Client: The target chain ends in a tyrosine, and I'd like to understand the site around it. The target is a GIY-YIG domain-containing protein from a Gammaproteobacteria bacterium: MSQQRWFVYIIRAADHSLYTGISTDVDRRFEQHGAGKGAKYLKGRSPIKLVFEQEIGEHGDALRLEHWVKQQPKHIKEEIVSRQVVLAY

My starting binder is this nanobody: QVQLVESGGGLVQAGDSLRLSCAASGRLVFIDALGWFRQAPGKERERVASIEVILGSTDYADSVKGRFTISRDNAKRTLYLQMNTLKPEDTAVYYCAARDFSGRYYWGQGTQVTVSS

Backbone model:
Amino acid sequence: MSQQRWFVYIIRAADHSLYTGISTDVDRRFEQHGAGKGAKYLKGRSPIKLVFEQEIGEHGDALRLEHWVKQQPKHIKEEIVSRQVVLAY
Amino acid sequence: QVQLVESGGGLVQAGDSLRLSCAASGRLVFIDALGWFRQAPGKERERVASIEVILGSTDYADSVKGRFTISRDNAKRTLYLQMNTLKPEDTAVYYCAARDFSGRYYWGQGTQVTVSS
Repeated sequence: MSQQRWFVYIIRAADHSLYTGISTDVDRRFEQHGAGKGAKYLKGRSPIKLVFEQEIGEHGDALRLEHWVKQQPKHIKEEIVSRQVVLAY
Repeated sequence: QVQLVESGGGLVQAGDSLRLSCAASGRLVFIDALGWFRQAPGKERERVASIEVILGSTDYADSVKGRFTISRDNAKRTLYLQMNTLKPEDTAVYYCAARDFSGRYYWGQGTQVTVSS
């Protein structure tokens, strides 16, 4: 049960861009990104900040949501972050 | 299995108010819109009111503007429709609806609202 809980998270990079990912342990994944051991996109874009995090549940649901968020225009992603939108119930 | 259940319908007189509720149960993964629709006998189902979840914006059919108000309570997973100054032409089965990010709709079973003159 607990080892199957997936989160969606959003990181703000130094150039003000937003990066979306999923993880079962967001704190550990964020540390990897900050240490340059994570996504290529975030390398060279330090400092980074975790600006959104939400438990979704099953891996498949988190993957679908990650895909959808990545396809959205920036202003929609900014609204998700600023309003801390509840994406799953 | 997601389920939407409407309540609050009934028979009222013209000029009266009613409040409809819609409770959601089951797993709802990313809903981008919530709304109320209605269908009168012999007519097509029409949108009455909606909320865009991310932007928070609301929209209303012209026939109900100023009289009906849509709202939600995220903590209770409940959508509401406050209907004031009801008219006989508001008589219909009212449906709660949710739309997910893939464009799929989820519908309640409906609740009858009847407004006598």

Consultant: Every structure and binding effect I describe is predicted by computation, not measured in a laboratory. Numbering runs sequentially along each chain, without an antibody scheme.

That tyrosine, Tyr89, closes a tail lying beside a helical surface. The binder's CDR1 loop makes backbone hydrogen bonds to the tail, while CDR2 rests against the helices and CDR3 touches the target's Trp68. The best design so far, initially your starting sequence, is the incumbent.

Client: What does I54T+L55Y do to the binder?

Consultant: It is expected to hurt. In CDR2, Ile54 packs against the target's Trp68, Ile76 and Glu79, and Leu55 shares the last two. Threonine offers less nonpolar surface and tyrosine needs more room, so either may spoil the fit. The mutant has no reliable pose, which leaves its new contacts unknown.

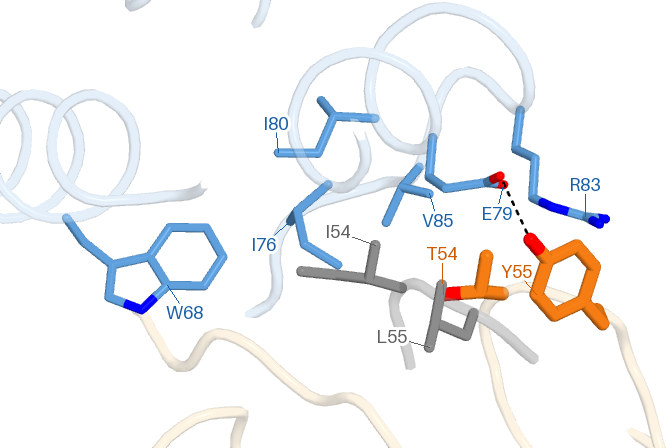
I54T+L55Y near the target's Trp68, Ile76 and Glu79, with old side chains gray, new ones orange and target residues blue. Here and below, any dashes link polar atoms that lie close in one sampled model; only those that persist from model to model count as bonds in the text.

Client: And V29L+F30S, in CDR1?

Consultant: Predicted binding is weaker, with no dependable placement. The binder's Val29 lies against the target's Asp61, and Phe30 against Leu65, Trp68 and Leu87. A small, polar serine would leave that hydrophobic patch uncovered, though the longer Leu29 could also contribute.

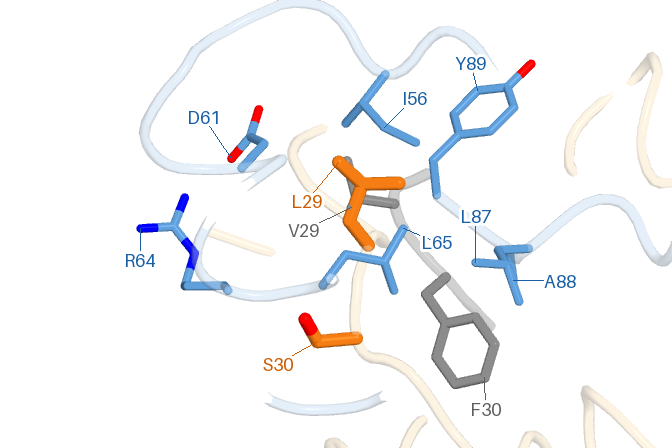
V29L+F30S beside the target's Asp61, Leu65 and Leu87.

Client: How does L55H+G56E fare?

Consultant: This pair is expected to hurt. The binder's Gly56 only grazes the target's Arg83. Glutamate might in principle pair with that arginine, but no convincing complex emerges. Histidine may cover the target's Ile76 less well than Leu55, or the loop may need glycine's flexibility.

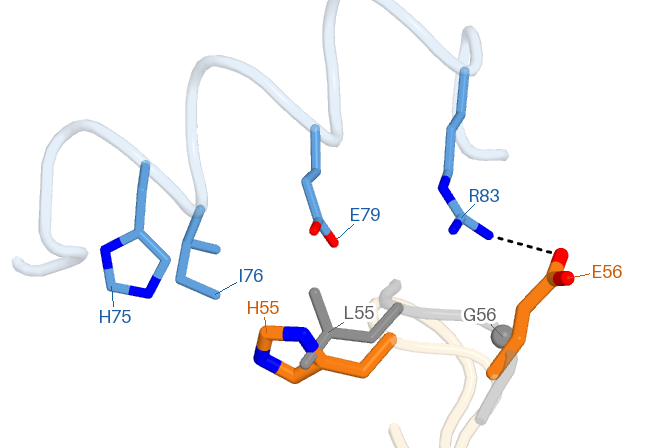
L55H+G56E with the target's Ile76, Glu79 and Arg83.

Client: What about L55G+G56D?

Consultant: Predicted binding comes out weaker, and the pose is uncertain. Glycine removes the side chain with which the binder's Leu55 meets the target's Ile76 and Glu79. Aspartate also brings negative charge toward a region containing Glu79, so two explanations compete.

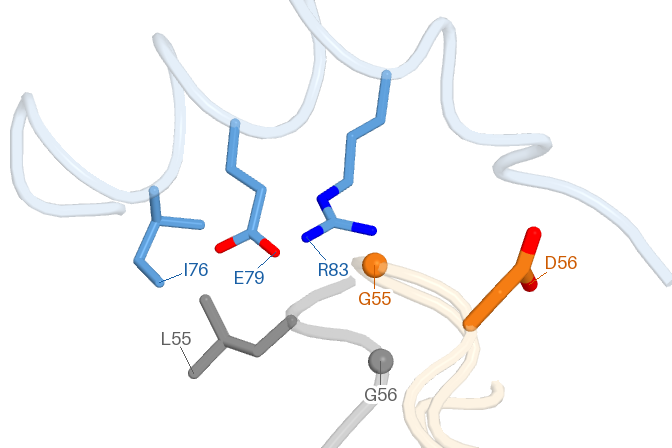
L55G+G56D near the target's Ile76, Glu79 and Arg83.

Client: Suppose the replacements are I54Q+G56Y?

Consultant: They are expected to hurt, and the model cannot settle the complex. Glutamine puts a polar amide where the binder's Ile54 meets the target's hydrophobic Trp68 and Ile76. Tyrosine adds a large ring where the loop had no side chain, which might crowd it.

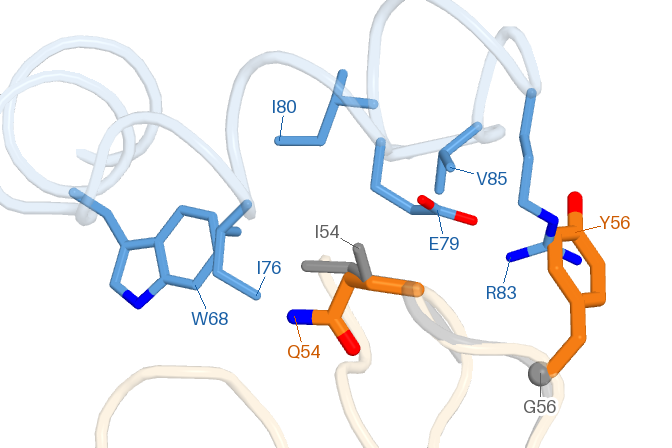
I54Q+G56Y laid onto the incumbent's pose, near the target's Trp68, Ile76 and Arg83.

Client: What happens with R27N+I54L?

Consultant: Predicted binding is weaker, without a trustworthy pose. The binder's Arg27 in CDR1 only brushes the target's Tyr89, so its contacts explain little. Leucine is about as hydrophobic as Ile54 but branches farther from the backbone. If that replacement is responsible, shape matters beside the target's Trp68.

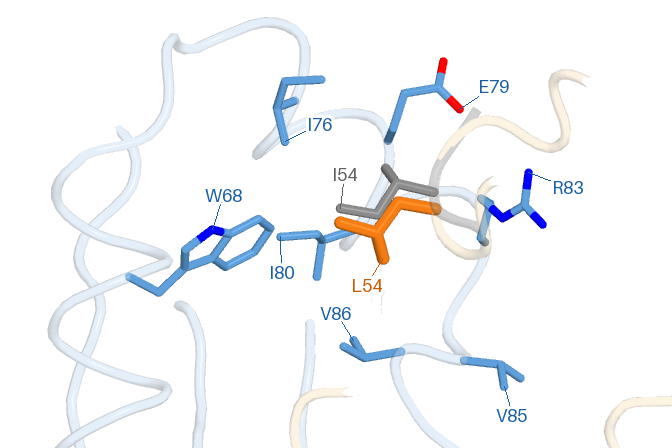
I54L among the target's Trp68, Ile76, Glu79 and Ile80.

Client: And two methionines, L28M+I54M?

Consultant: The mutant is expected to hurt binding, and its position is unresolved. The binder's Leu28 packs against the target's Tyr89 and shares a backbone hydrogen bond with it. Methionine could keep that bond, but at either position it trades a branched side chain for a flexible one that may cost more to hold still.

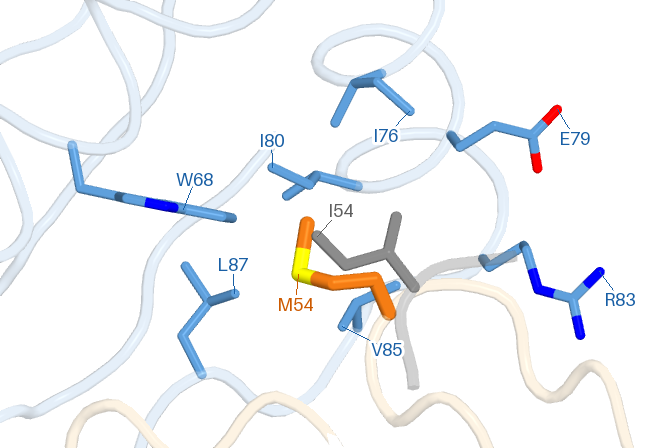
I54M beside the target's Trp68, Ile76 and Ile80.

Client: Where does F30L+L55G come out?

Consultant: With weaker predicted binding and no clear docking arrangement. Both loops give up nonpolar bulk. Leucine has less surface than the binder's Phe30 for covering the target's Leu65, Trp68 and Leu87, and glycine cannot replace Leu55 against Ile76. Their shares cannot be separated.

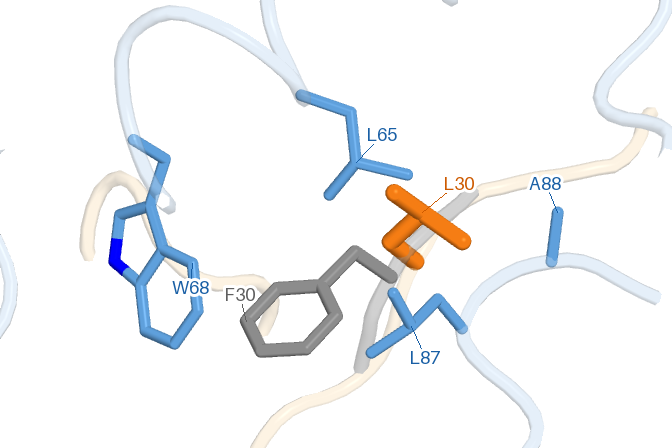
F30L laid onto the incumbent's pose, by the target's Leu65, Trp68 and Leu87.

Client: What is the prediction for L28M+V53A?

Consultant: It is expected to hurt, and no firm pose appears. The binder's Val53 in CDR2 bonds to the target's Arg83 through its backbone, which alanine could also do. Valine may support the loop, or Met28 may suit the target's Tyr89 poorly. The contacts don't decide it.

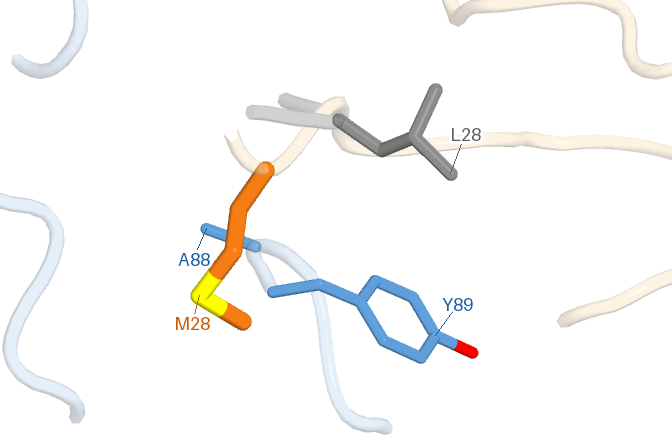
L28M laid onto the incumbent's pose, next to the target's Ala88 and Tyr89.

Client: How about F30T+I54W?

Consultant: Predicted binding is weaker, with the placement in doubt. The binder's Phe30 and Ile54 both touch the target's Trp68. This mutant shrinks the first and enlarges the second, plausibly leaving a gap on one side and crowding the other.

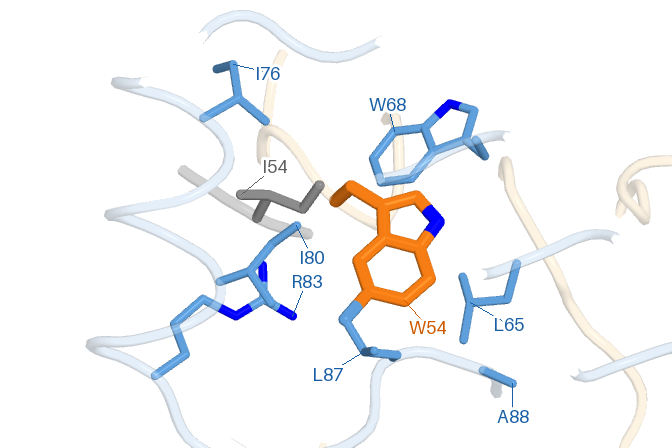
I54W near the target's Trp68, Ile76 and Ile80.

Client: What does R27T+D100R give?

Consultant: It is expected to hurt, and the complex is poorly defined. The binder's Arg27 has only a glancing contact, and Asp100 in CDR3 has no lasting one. Moving positive charge between loops might alter their shapes or longer-range attraction, but direct contacts offer no explanation.

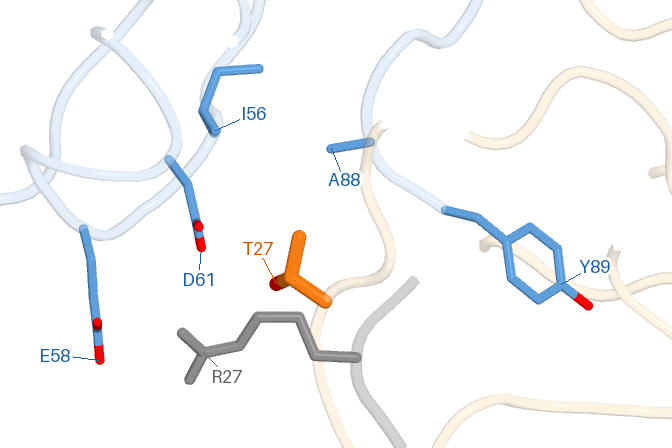
R27T near the target's Glu58, Asp61 and Tyr89.

Client: And I31T+S102E?

Consultant: Predicted binding is much stronger, and this mutant becomes the incumbent. The binder's Ile31 hardly reaches the target's Leu87, whereas Thr31 forms a backbone hydrogen bond with it and packs against Tyr89.

CDR1 seems to shift along the tail. Its Leu28 leaves the target's Tyr89 for Ile56 and Ala88, while Val29 leaves Asp61 and takes over the backbone bond to Tyr89. The binder's Arg27 now forms a salt bridge with Asp61, although it also nears the like-charged Arg64.

In CDR3, neither Ser102 nor Glu102 makes a persistent contact here. The rearrangement points toward Thr31, but neither replacement is tested alone.

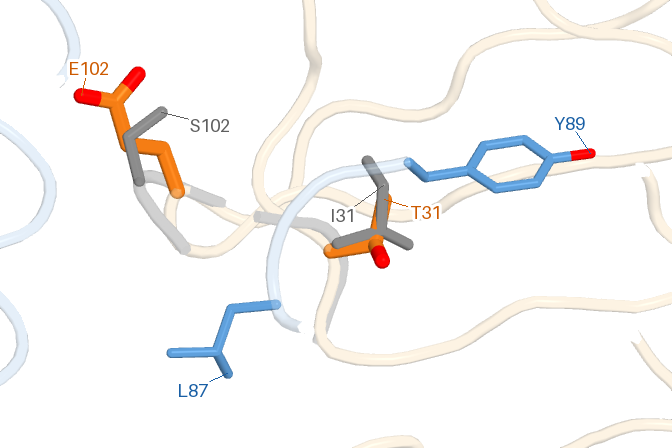
I31T+S102E with the target's Leu87 and Tyr89.

Client: From that incumbent, what does R27Y+V53F do?

Consultant: It is expected to hurt badly, leaving no credible pose. Tyrosine cannot reproduce the salt bridge from the binder's Arg27 to the target's Asp61. Phenylalanine adds considerable bulk at position 53, close to the tail, and could disturb the backbone bond to the target's Arg83.

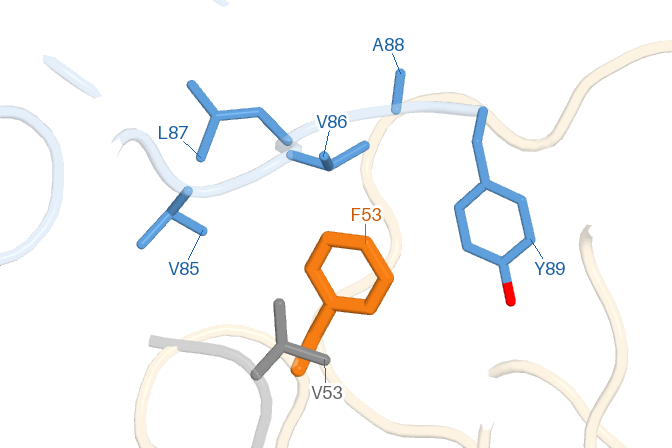
V53F beside the target's Val85, Val86 and Leu87.

Client: What about V29W+T31V?

Consultant: Predicted binding is weaker, so Val29 and Thr31 stay. Trp29 keeps the backbone bond to the target's Tyr89, and Val31 keeps both the bond to Leu87 and the packing against Tyr89. The binder's Leu79 even gains a backbone bond to Tyr89.

However, CDR3 loses the contacts of Ala98 with the target's Tyr89 and Phe101 with Leu87. Tryptophan's bulk or the missing threonine hydroxyl may subtly change how the tail sits.

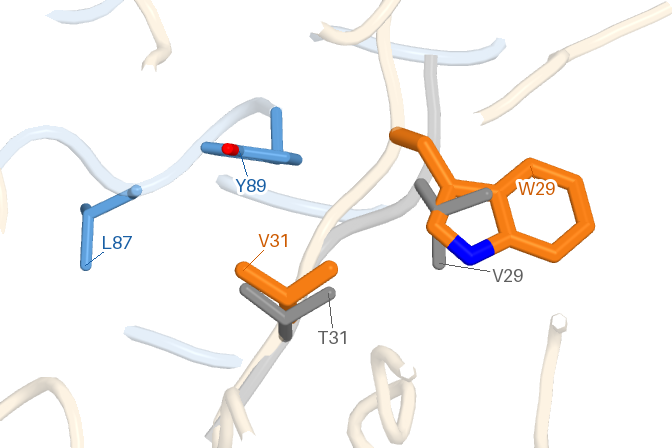
V29W+T31V next to the target's Leu87 and Tyr89.

Client: How does L28Y+F30I compare?

Consultant: It is expected to help, and it becomes the incumbent. The binder's Tyr28 retains the target's Ala88 and reaches Glu55 instead of Ile56. Ile30 keeps the contacts Phe30 now has with Ile56, Leu65 and Ala88, but exchanges the charged Asp61 for Leu87, a more natural partner for a hydrocarbon side chain.

The binder's Thr31 adds a side-chain hydrogen bond to the backbone of Leu87, and framework Leu79 both packs against and bonds to Tyr89, although Phe101 loses Leu87. I infer a better-seated tail, with the credit belonging to the pair.

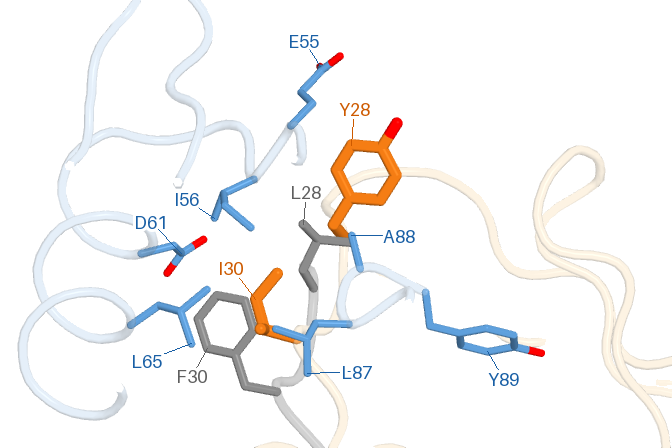
L28Y+F30I among the target's Glu55, Ile56, Leu65, Leu87 and Ala88.

Client: What follows from I30L+F101V?

Consultant: Much weaker predicted binding. The binder's Leu30 keeps the target's Leu65 and picks up Arg64, but lets go of Ile56, Leu87 and Ala88. Phe101 in CDR3 spans the target's Arg64, Leu65 and Trp68, while the shorter Val101 reaches only Trp68.

The binder's Tyr28 also moves from Glu55 to Tyr89, and Ile54 loses Ile80. A new contact from framework Arg72 to the target's Val86 apparently cannot offset the thinner hydrophobic coverage.

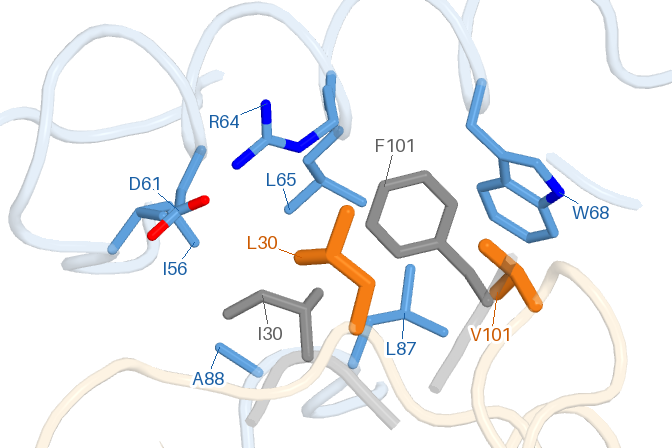
I30L+F101V near the target's Ile56, Arg64, Leu65 and Trp68.

Client: And Y28W+F101V?

Consultant: This is expected to hurt greatly. The binder's Trp28 keeps the target's Ala88 but trades Glu55 for Tyr89, and Val101 again touches only Trp68. The binder's Ile30 loses Leu87, Ile54 loses Ile80, and Leu79 no longer packs against Tyr89. Both mutants with F101V fall sharply, suggesting that the ring matters, though each carries another replacement.

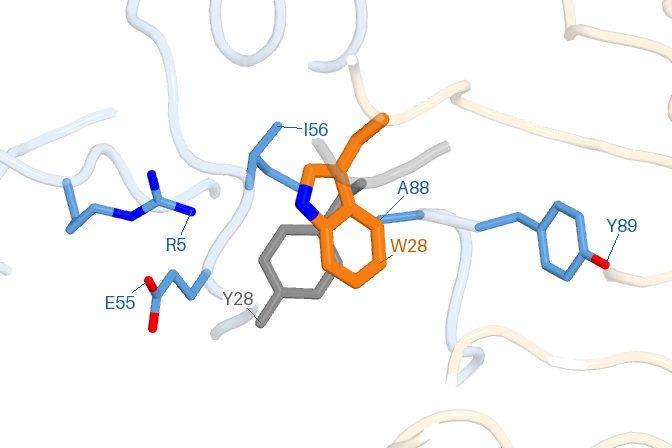
Y28W with the target's Glu55, Ala88 and Tyr89.

Client: Which design is best overall?

Consultant: The one carrying L28Y+F30I+I31T+S102E. Its predicted binding is much stronger than the start's, and its modelled interface is confident: QVQLVESGGGLVQAGDSLRLSCAASGRYVITDALGWFRQAPGKERERVASIEVILGSTDYADSVKGRFTISRDNAKRTLYLQMNTLKPEDTAVYYCAARDFEGRYYWGQGTQVTVSS

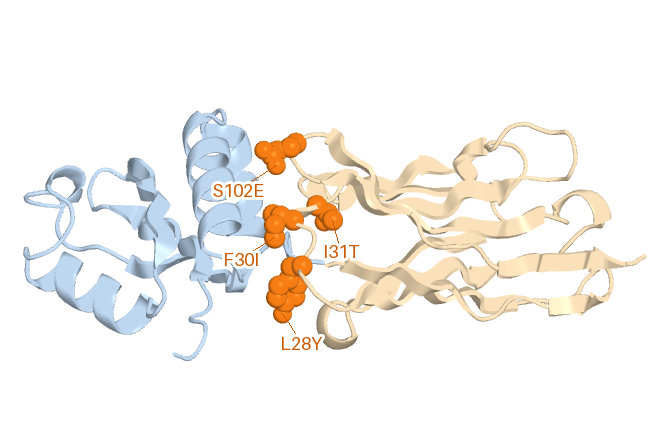
The whole final complex, with the target pale blue, the binder pale orange and side chains that differ from the start as orange spheres.

Client: So what does this target want from a binder?

Consultant: The predictions favor holding its tail by both backbone and side chains. The binder's Val29 and Thr31 pair with the backbone of Tyr89 and Leu87, with threonine's hydroxyl adding a bond. Tyr89 nestles among the binder's Leu4, Ala24, Leu34, Arg77, Leu79 and Ala98, so the framework matters too.

They also favor hydrophobic side chains of particular shapes on the binder: isoleucine at 30 between the target's Ile56, Leu65 and Leu87, isoleucine at 54 against Trp68, Ile76 and Ile80, and phenylalanine at 101 across Arg64, Leu65 and Trp68. At the edges, the binder's Tyr28 covers Glu55 and Ala88, Leu55 meets Glu79, and the CDR2 backbone bonds to Arg83.

Complementary charges complete the final model, with the binder's Arg27 pairing with Glu58 and Asp61, and Glu102 with Arg64.

The predictions argue against small polar residues at 30, shrinking 101, removing the charge at 27, and disturbing positions 53 to 56. Even leucine in place of isoleucine appears only in mutants with weaker predicted binding. Since every mutant changes two residues, these preferences for individual positions remain inferences.